The target is tRNA(Phe) 7-((3-amino-3-carboxypropyl)-4-demethylwyosine(37)-N(4))-methyltransferase from Archaeoglobus fulgidus.

Target sequence: MMWEQFKKEKLRGYLEAKNQRKVDFDIVELLDLINSFDDFVTLSSCSGRIAVVDLEKPGDKASSLFLGKWHEGVEVSEVAEAALRSRKVAWLIQYPPIIHVACRNIGAAKLLMNAANTAGFRRSGVISLSNYVVEIASLERIELPVAEKGLMLVDDAYLSYVVRWANEKLLKGKEKLGRLQEALESLQRENAYCSD

Starting nanobody (VHH), numbered sequentially like the target: QLQLVESGGGLVQAGGSMRLSCAASGTSSLLGIGWHRQAPGKQRELVAKIVGGTSLYDDSVKGRFTISRDNTKNTVYLQMNSLKVEDTAVYYCAAIFPSDLSKIYWGQGTQVTVSS

Predicted starting complex, target first:
């Protein structure tokens, strides 16, 4: 499939998801900017979140259930209420932001990875060679059990401490997304000058 | 001083109905409240609870028991219908407060006996 047809199809999918409000509101401007480059198209995204997930063990996606999801800072009581609804093990998880971008060629992928590195996404890389898919992600996350079968495993002081750090890491991830946007805006201006 | 005051237990024939009440005094800020039960020779097990606006039930009582809360009185009720002999147990009110997430506060328990 030629790049132009591939991008047109993926961009349509993104625009439909955006119109249906399935894209995190706080990342839409960044995704629109990425998609404005001829050589990029976004495939998936998450701006970062904190969740309480009910599952037997980490990585057990098939049986997982979100008891709570927050794309902004969360209060300790909200986490505790979600954890108390667990039927298995409630895990407090802070997810870093992640964006998957297909690139026209390896040169475009390299340019995007350099921008991501400058923004603080230092472990970004190509995860598929079919369309040079770059994964832009932070490695920083929190993942720990907080309740079992609706009974808290931790006390209030500990939960408050971890929730505070989860909120701080969420904020730092959002700040990295902002720096990525700035880096790409700068690159866009440089390309305009070079084209002329 | 936190107190959980249970009422409504007793003897009932199989197929009958009974309503338990639990009033929480001493504070208005509960994180979760509900019932557990302990049959002779068995461990205490969850029956039903309310956390936030969500009601949760053990599978053995779904469709037969209904938990509800009077927010103005900090009181929780357990309506028990279609009672079975195996529902015979001591029923304990249980509460969790935001100020101490690691501690479950228990009532004194009320006996429910279902006769055949």
């Amino acid at each position: 499939m030629m790049w132009e047809q591939f991008k047109k199809e993926k961009l349509r999918g993104y625009l439909e998801a955006k119109n249906q409000r399935k894209v995190d509101f706080d990342i839409v401007e960044l995704l629109d900017l990425i998609n404005s480059f001829d050589d990029f198209v976004t495939l998936s995204s998450c701006s970062g979140r904190i969740a309480v997930v009910d599952l037997e063990k980490p990585g057990d996606k098939a049986s997982s259930l979100f008891l709570g999801k927050w794309h902004e800072g969360v209060e300790v009581s909200e986490v505790a209420e979600a954890a108390l609804r667990s039927r298995k093990v409630a895990w407090l998880i802070q997810y870093p932001p992640i964006i998957h971008v297909a690139c026209r060629n390896i040169g475009a992928a390299k340019l995007l990875m350099n921008a991501a590195n400058t923004a603080g996404f230092r472990r970004s890389g190509v995860i598929s060679l079919s369309n040079y898919v770059v994964e832009i992600a932070s490695l920083e996350r929190i993942e720990l059990p907080v309740a079992e079968k609706g009974l808290m495993l931790v006390d209030d002081a500990y939960l408050s401490y971890v929730v505070r750090w989860a909120n701080e890491k969420l904020l730092k991830g959002k700040e990295k997304l902002g720096r990525l946007q700035e880096a790409l805006e700068s690159l866009q201006r440089e390309n305009a000058y070079c084209s002329d | 001083q936190l107190q959980l005051v249970e009422s409504g237990g007793g003897l009932v024939q199989a197929g009958g109905s009974m309503r338990l009440s639990c009033a929480a005094s001493g504070t208005s800020s509960l994180l979760g409240i509900g019932w557990h039960r302990q049959a002779p020779g068995k461990q205490r097990e969850l029956v039903a609870k309310i956390v936030g606006g969500t009601s949760l039930y053990d599978d053995s009582v779904k469709g037969r028991f209904t938990i509800s809360r009077d927010n103005t009185k900090n009181t929780v009720y357990l309506q028990m219908n279609s009672l079975k002999v195996e529902d015979t147990a001591v029923y304990y009110c249980a509460a969790i407060f935001p100020s101490d997430l690691s501690k479950i506060y228990w009532g004194q328990g009320t006996q429910v006996t279902v006769s055949s």

Every structure and binding effect here is a computer prediction, with nothing measured.

Round 1 makes I96V+D100G in the binder's CDR3 loop. Ile96 rests against the target's Leu84, while Asp100 has no lasting partner. The predicted effect is positive, and the pair becomes the baseline. Val96 still reaches Leu84, and the Gly100 backbone hydrogen-bonds to target Asp156, although binder Ser102 loses contact with target Asp155. Removing a negative charge near these aspartates may help, but neither change is tested alone.

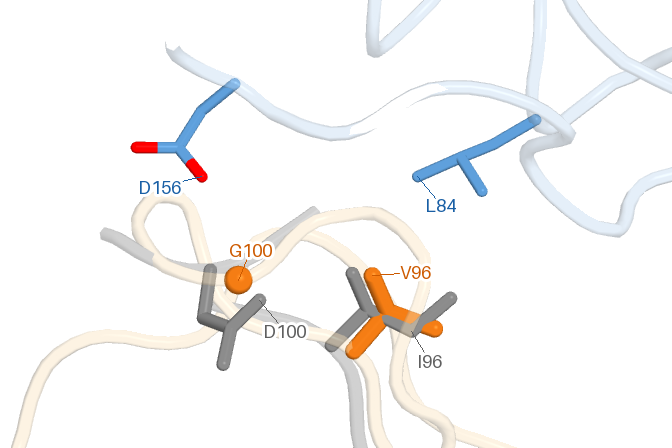
I96V+D100G beside target Leu84 and Asp156, with old side chains in gray, new ones in orange and target residues in blue. The close-ups each come from a single predicted structure, whose polar contacts are dashed; a bond that most other predictions lack is treated as absent in the text.

Round 2 tries V51M+S99I. Val51, in CDR2, sits against Glu81, Leu84 and Arg85 on a target helix, and Ser99 in CDR3 grazes target Asp156. This is a far poorer predicted binder, so the baseline stays. No reliable pose emerges to explain why, though methionine may be too long for the space valine fills.

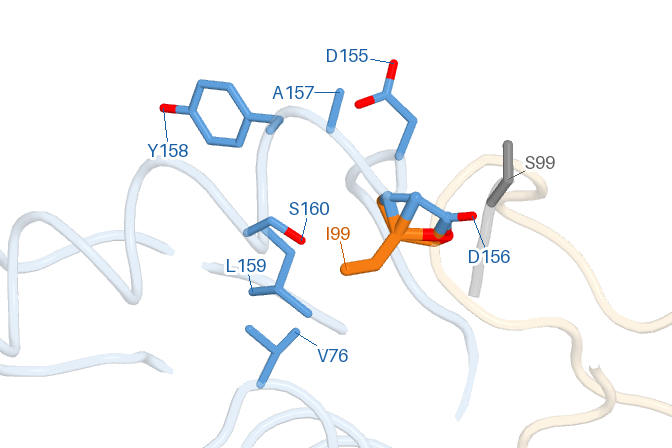
S99I near target Val76 and Asp155 through Ser160, with the old binder overlaid on the new pose.

In round 3, L56I+L101P replaces two leucines. Leu56 in CDR2 leans on target Arg85, and Leu101 in CDR3 spreads across target Ala80, Met152, Asp155, Asp156 and Leu159. The predicted effect is strongly negative, and the pair is dropped. The binder cannot be placed with confidence. Proline offers less hydrophobic surface and restricts the backbone, which this version of the loop may tolerate badly.

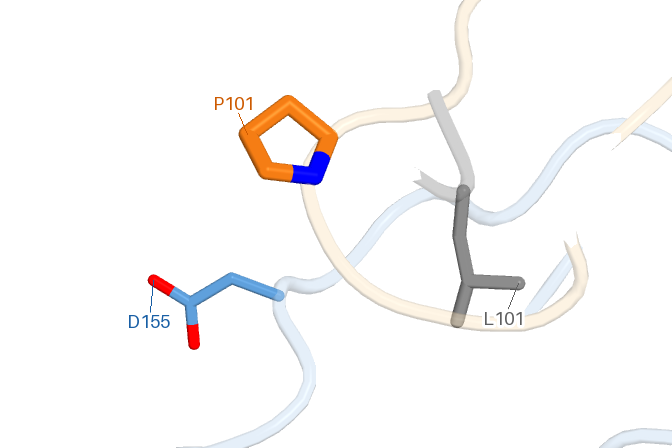
L101P near target Asp155, with the old binder overlaid on the new pose.

Round 4 introduces aromatic rings with D58W+G100Y. Asp58 in CDR2 has no regular contact, while Gly100 has its backbone bond to target Asp156. Predicted binding is about the same, and the baseline holds. Trp58 only skims target Ser86, Arg87 and Lys149, and Tyr100 brushes Asp156 without the bond. Neither ring seems to find a place to bury itself.

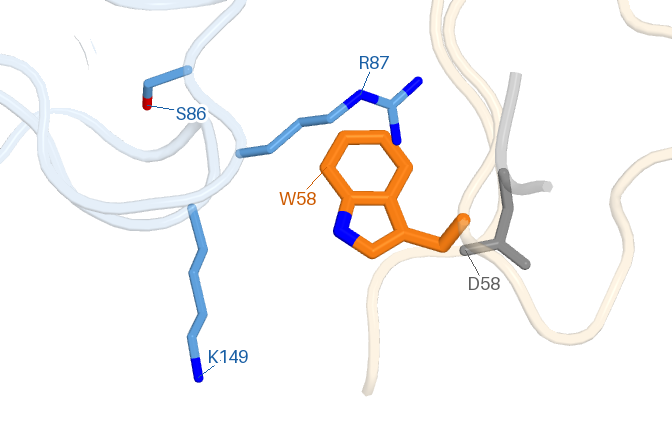
D58W beside target Ser86, Arg87 and Lys149.

Round 5 combines L56I+G100R+L101P. Going in, Leu56 contacts target Arg85, Gly100 bonds to target Asp156, and Leu101 covers the target patch around Ala80 and Met152. The result is a better predicted binder, and all three changes join the baseline.

Ile56 stays on Arg85, Pro101 meets Ala80 and Asp156, and Arg100 only grazes Asp156. Elsewhere in the binder, Gly52 gains a backbone hydrogen bond to target Glu81, Asp59 a salt bridge to target Arg87, and Ser102 a contact with target Met152. Only G100R separates this design from round 3, so it makes the difference in this setting. Its charge may suit the acidic patch, though its faint contact hardly explains the reversal.

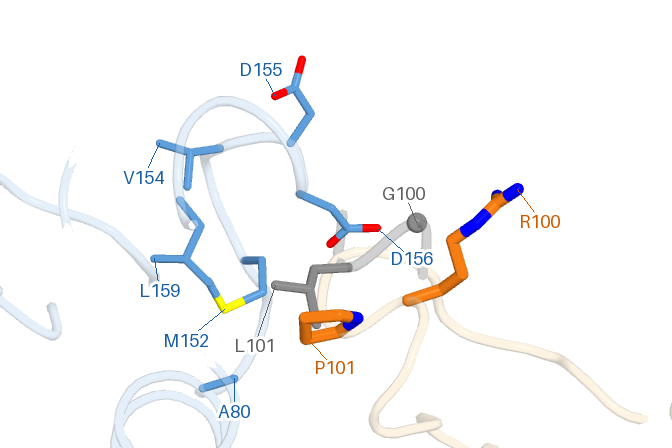
G100R+L101P with target Ala80, Met152, Val154, Asp155, Asp156 and Leu159.

Round 6 tests T54E+P101V. Thr54 in CDR2 lies against target Arg85, and Pro101 against target Ala80 and Asp156. The predicted effect is neutral, so neither change is kept. Glu54 forms a salt bridge with Arg85, while Val101 contacts Ala80 and bonds to Asp156 through its backbone. However, the binder's recent gains at Gly52, Asp59 and Ser102 disappear, perhaps cancelling any benefit.

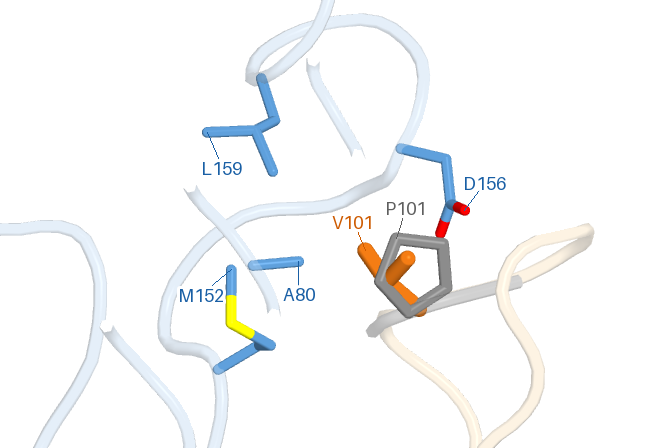
P101V among target Ala80, Met152, Asp156 and Leu159.

Round 7 brings in CDR1 with L31W+P101N. Leu31 touches target Leu84, and Pro101 still meets target Ala80 and Asp156. Out comes a much poorer predicted binder, which is set aside. With no dependable pose, the cause is uncertain: tryptophan could crowd the target helix, or polar asparagine could sit poorly by Ala80.

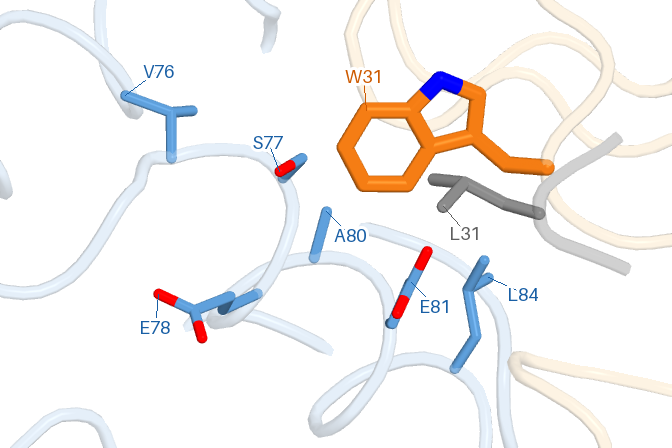
L31W beside target Val76, Ser77, Glu78, Ala80, Glu81 and Leu84.

Round 8 makes G32A+I104T. Gly32 in CDR1 has no steady partner, and Ile104 in CDR3 just reaches target Leu151. Here the predicted effect is positive, and both changes enter the baseline. Ala32 lightly touches target Leu84, Thr104 still only brushes Leu151, and binder Gly52 loses its bond to target Glu81. These contacts do not explain the gain. Alanine might steady the backbone, or threonine might suit a partly exposed position.

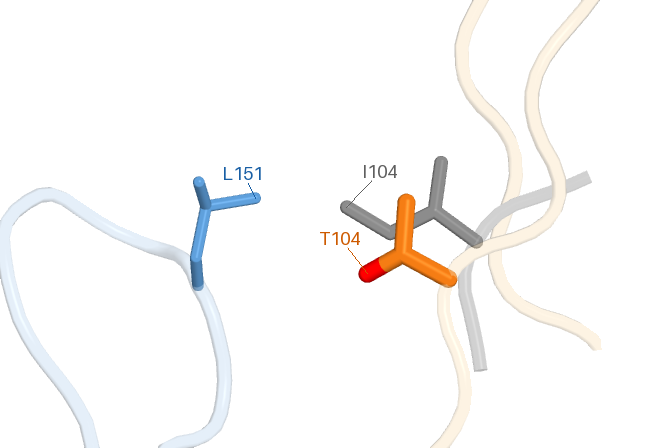
I104T next to target Leu151.

Round 9 tries T54E+P98L+T104V. In this baseline, Thr54 grazes target Arg85, Thr104 grazes target Leu151, and Pro98 in CDR3 has no stable contact. Predicted binding hardly moves, and the baseline stands. Glu54 again bridges to Arg85, while Leu98 and Val104 skim target Ser77 and Leu151, respectively. An exposed salt bridge may add little because water already solvates both charges well.

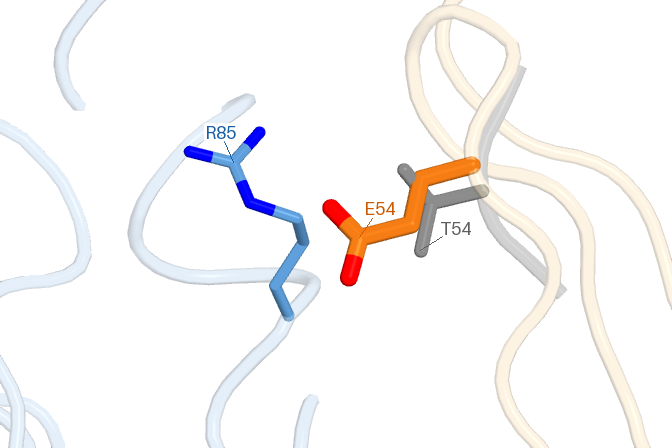
T54E next to target Arg85.

Round 10 applies V51Q+I56R+R100K. Val51 nestles against target Glu81, Leu84 and Arg85, Ile56 shares Arg85, and Arg100 by now forms a salt bridge with target Asp156. The predicted effect is sharply negative, and the changes are discarded. No trustworthy pose results. Glutamine brings a polar group to a hydrophobic contact, Arg56 could repel Arg85, and lysine may not reproduce arginine's bonding geometry, so any of them could contribute.

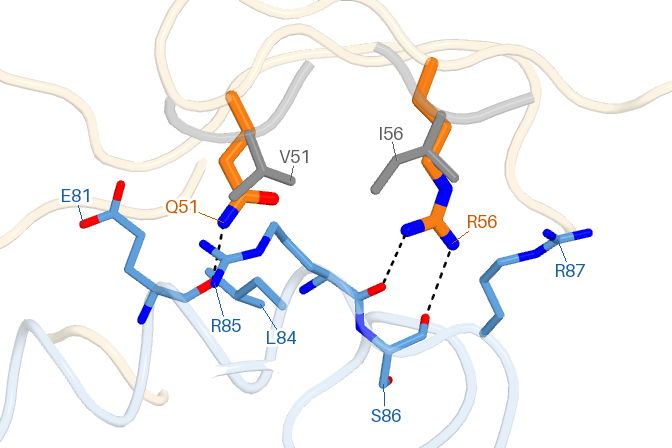
V51Q+I56R with target Glu81, Leu84, Arg85, Ser86 and Arg87.

Round 11 pairs K49A+S102W. Lys49 in CDR2 hydrogen-bonds to the target backbone at Leu84 and Gly150. Ser102 in CDR3 fits against target Met152, Asp155 and Asp156, bonding to the last through both backbone and side chain. The variant is a far poorer predicted binder and is not kept. Its placement is unresolved, but alanine cannot make lysine's side-chain bonds, and tryptophan may overfill serine's space.

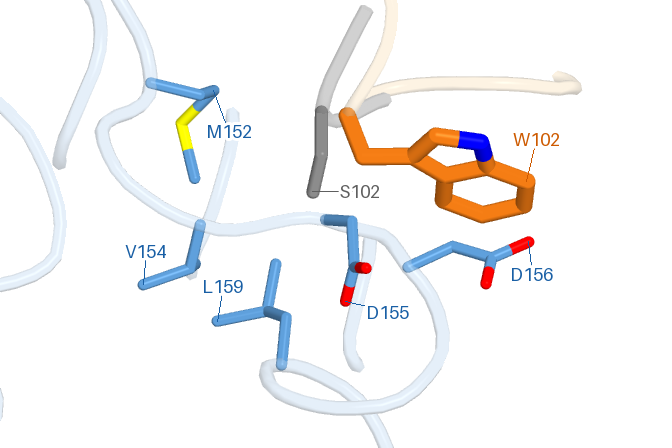
S102W among target Met152, Val154, Asp155, Asp156 and Leu159.

Round 12 tests G53D+P101V. Gly53 in CDR2 has no lasting contact, and Pro101 rests on target Asp156. The predicted effect is essentially nil, leaving the baseline in place. Asp53 finds no partner, and Val101 again contacts target Ala80 and makes a backbone bond to Asp156. Binder Asp58 gains a salt bridge to target Arg87 while Arg100 loses its own to Asp156, suggesting another even trade.

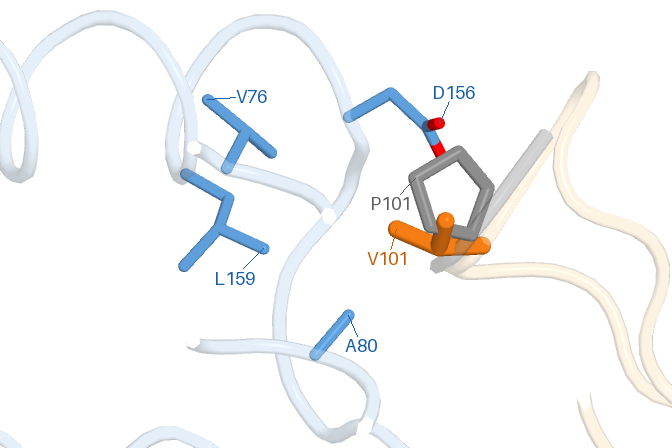
P101V with target Val76, Ala80, Asp156 and Leu159.

In round 13, T54W+P101R alters the light touch of Thr54 on target Arg85 and the contact of Pro101 with target Asp156. This gives a poorer predicted binder, so the baseline remains. Trp54 lies against Arg85, and Arg101 reaches target Val76 and Ala80 while hydrogen-bonding to Asp156 and Ser160. Yet binder Arg100 loses its salt bridge. Adjacent arginines may interfere with each other, although the tryptophan could also be responsible.

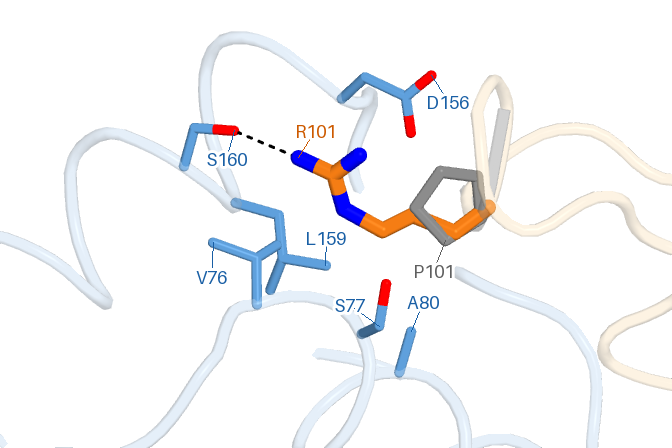
P101R with target Val76, Ser77, Ala80, Asp156, Leu159 and Ser160.

Round 14 makes T54Q+D58Y+S102R. Thr54 and Asp58 brush target Arg85 and Arg87, respectively, and Ser102 is bonded to target Asp156. The predicted effect is heavily negative, and nothing carries forward.

Gln54 remains peripheral, Tyr58 engages target Ser86, Arg87 and Lys149, and Arg102 spreads over target Met152 and Val154 through Asp156. Gone are serine's side-chain bond, the contact of binder Pro101 with Asp156, and the salt bridge from binder Asp59 to Arg87. Bulkier residues may be making new contacts at the expense of more useful ones.

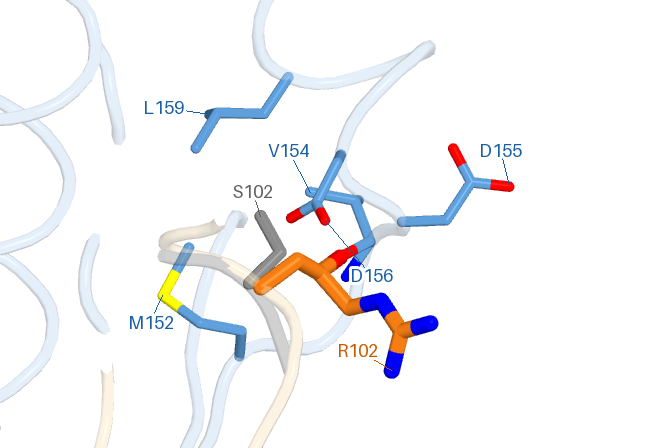
S102R among target Met152, Val154, Asp155, Asp156 and Leu159.

Round 15 tries K49S+P101R. Lys49 links the target backbone at Leu84 and Gly150, while Pro101 contacts target Asp156. The design is a much poorer predicted binder and is dropped. Ser49 makes no lasting contact. Arg101 meets target Ser77 and Ala80 and bonds to Asp156 through its backbone, but binder Arg100 and Ser102 lose their side-chain bonds to that aspartate. Since round 13 also carries P101R and falls less far, losing Lys49 is probably costly.

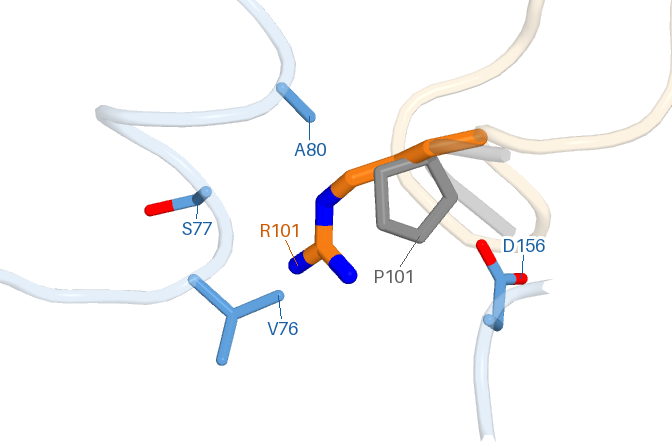
P101R beside target Val76, Ser77, Ala80 and Asp156.

Round 16 combines V51L+D58S+V96F. Val51 sits on target Glu81, Leu84 and Arg85, Val96 also touches Leu84, and Asp58 skims target Arg87. The predicted effect is strongly negative, so the baseline is unchanged. No convincing pose is found. Enlarging both valines may leave too little room around Leu84, even with hydrophobic replacements.

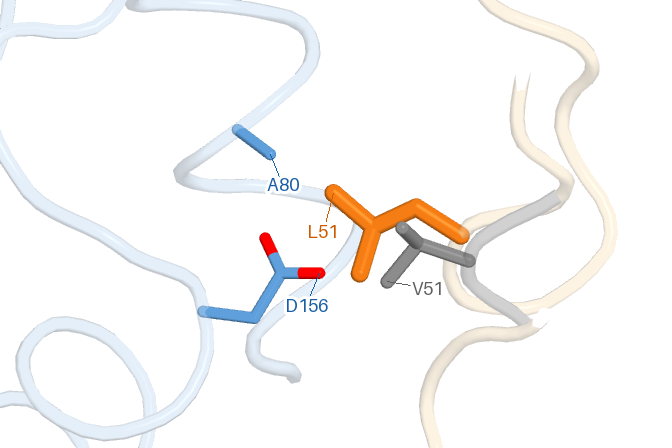
V51L with target Ala80 and Asp156, the old binder overlaid on the new pose.

Round 17 applies V51Y+R100H+T104F. Val51 contacts the target helix around Leu84, Arg100 pairs with target Asp156, and Thr104 grazes target Leu151. A far poorer predicted binder results, and it is not kept. The pose is too uncertain to interpret, but tyrosine may crowd the helix, and mostly neutral histidine would be a weak partner for aspartate.

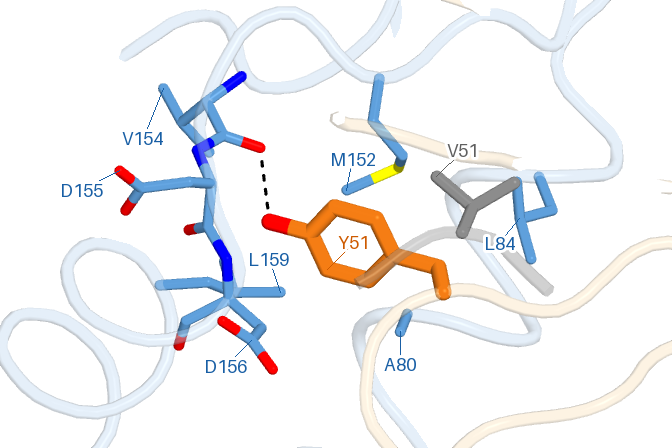
V51Y with target residues including Ala80, Leu84, Met152 and Asp156, the old binder overlaid on the new pose.

The best design overall is the baseline from round 8, carrying G32A+L56I+I96V+D100R+L101P+I104T. It is a far better predicted binder than the starting nanobody, with moderate confidence in the modelled interface.

Final sequence: QLQLVESGGGLVQAGGSMRLSCAASGTSSLLAIGWHRQAPGKQRELVAKIVGGTSIYDDSVKGRFTISRDNTKNTVYLQMNSLKVEDTAVYYCAAVFPSRPSKTYWGQGTQVTVSS

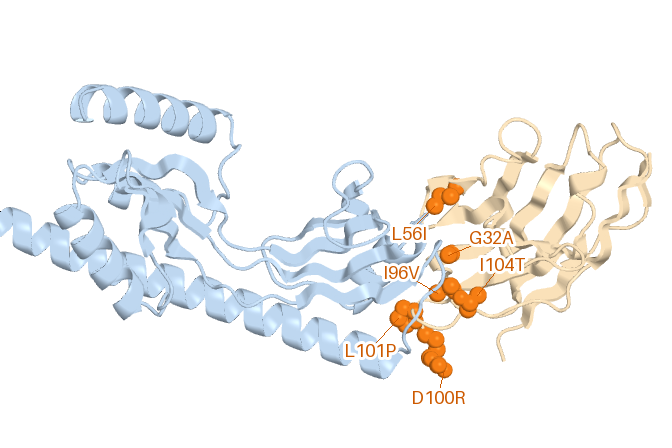
The final complex, with the target in pale blue, the binder in pale orange and side chains that differ from the start as orange spheres.

On this target, the predictions favor compact hydrophobic side chains against the helix bearing Leu84 and Arg85, supplied by the binder's Leu31, Val51, Ile56 and Val96. They also favor keeping binder Lys49, which is long enough to bond to the target backbone at Leu84 and Gly150. Nearby, target Arg87 takes a backbone hydrogen bond from binder Tyr57 and a salt bridge from Asp59. At the target's acidic patch around Asp156, the preferred binder has arginine at 100 and a small, hydrogen-bonding serine at 102. Proline at 101 works alongside that arginine, and valine appears tolerated there too.

The predictions argue against bulk at binder positions 31, 51, 96 and 102, a shortened side chain at 49, and arginine at 101, although all of these appear only in combination with other changes. Added contacts at binder positions 54 and 58 bring no net predicted gain in the combinations tried. What the predictions favor is a close fit around target Leu84, with the bonds to Asp156 left intact.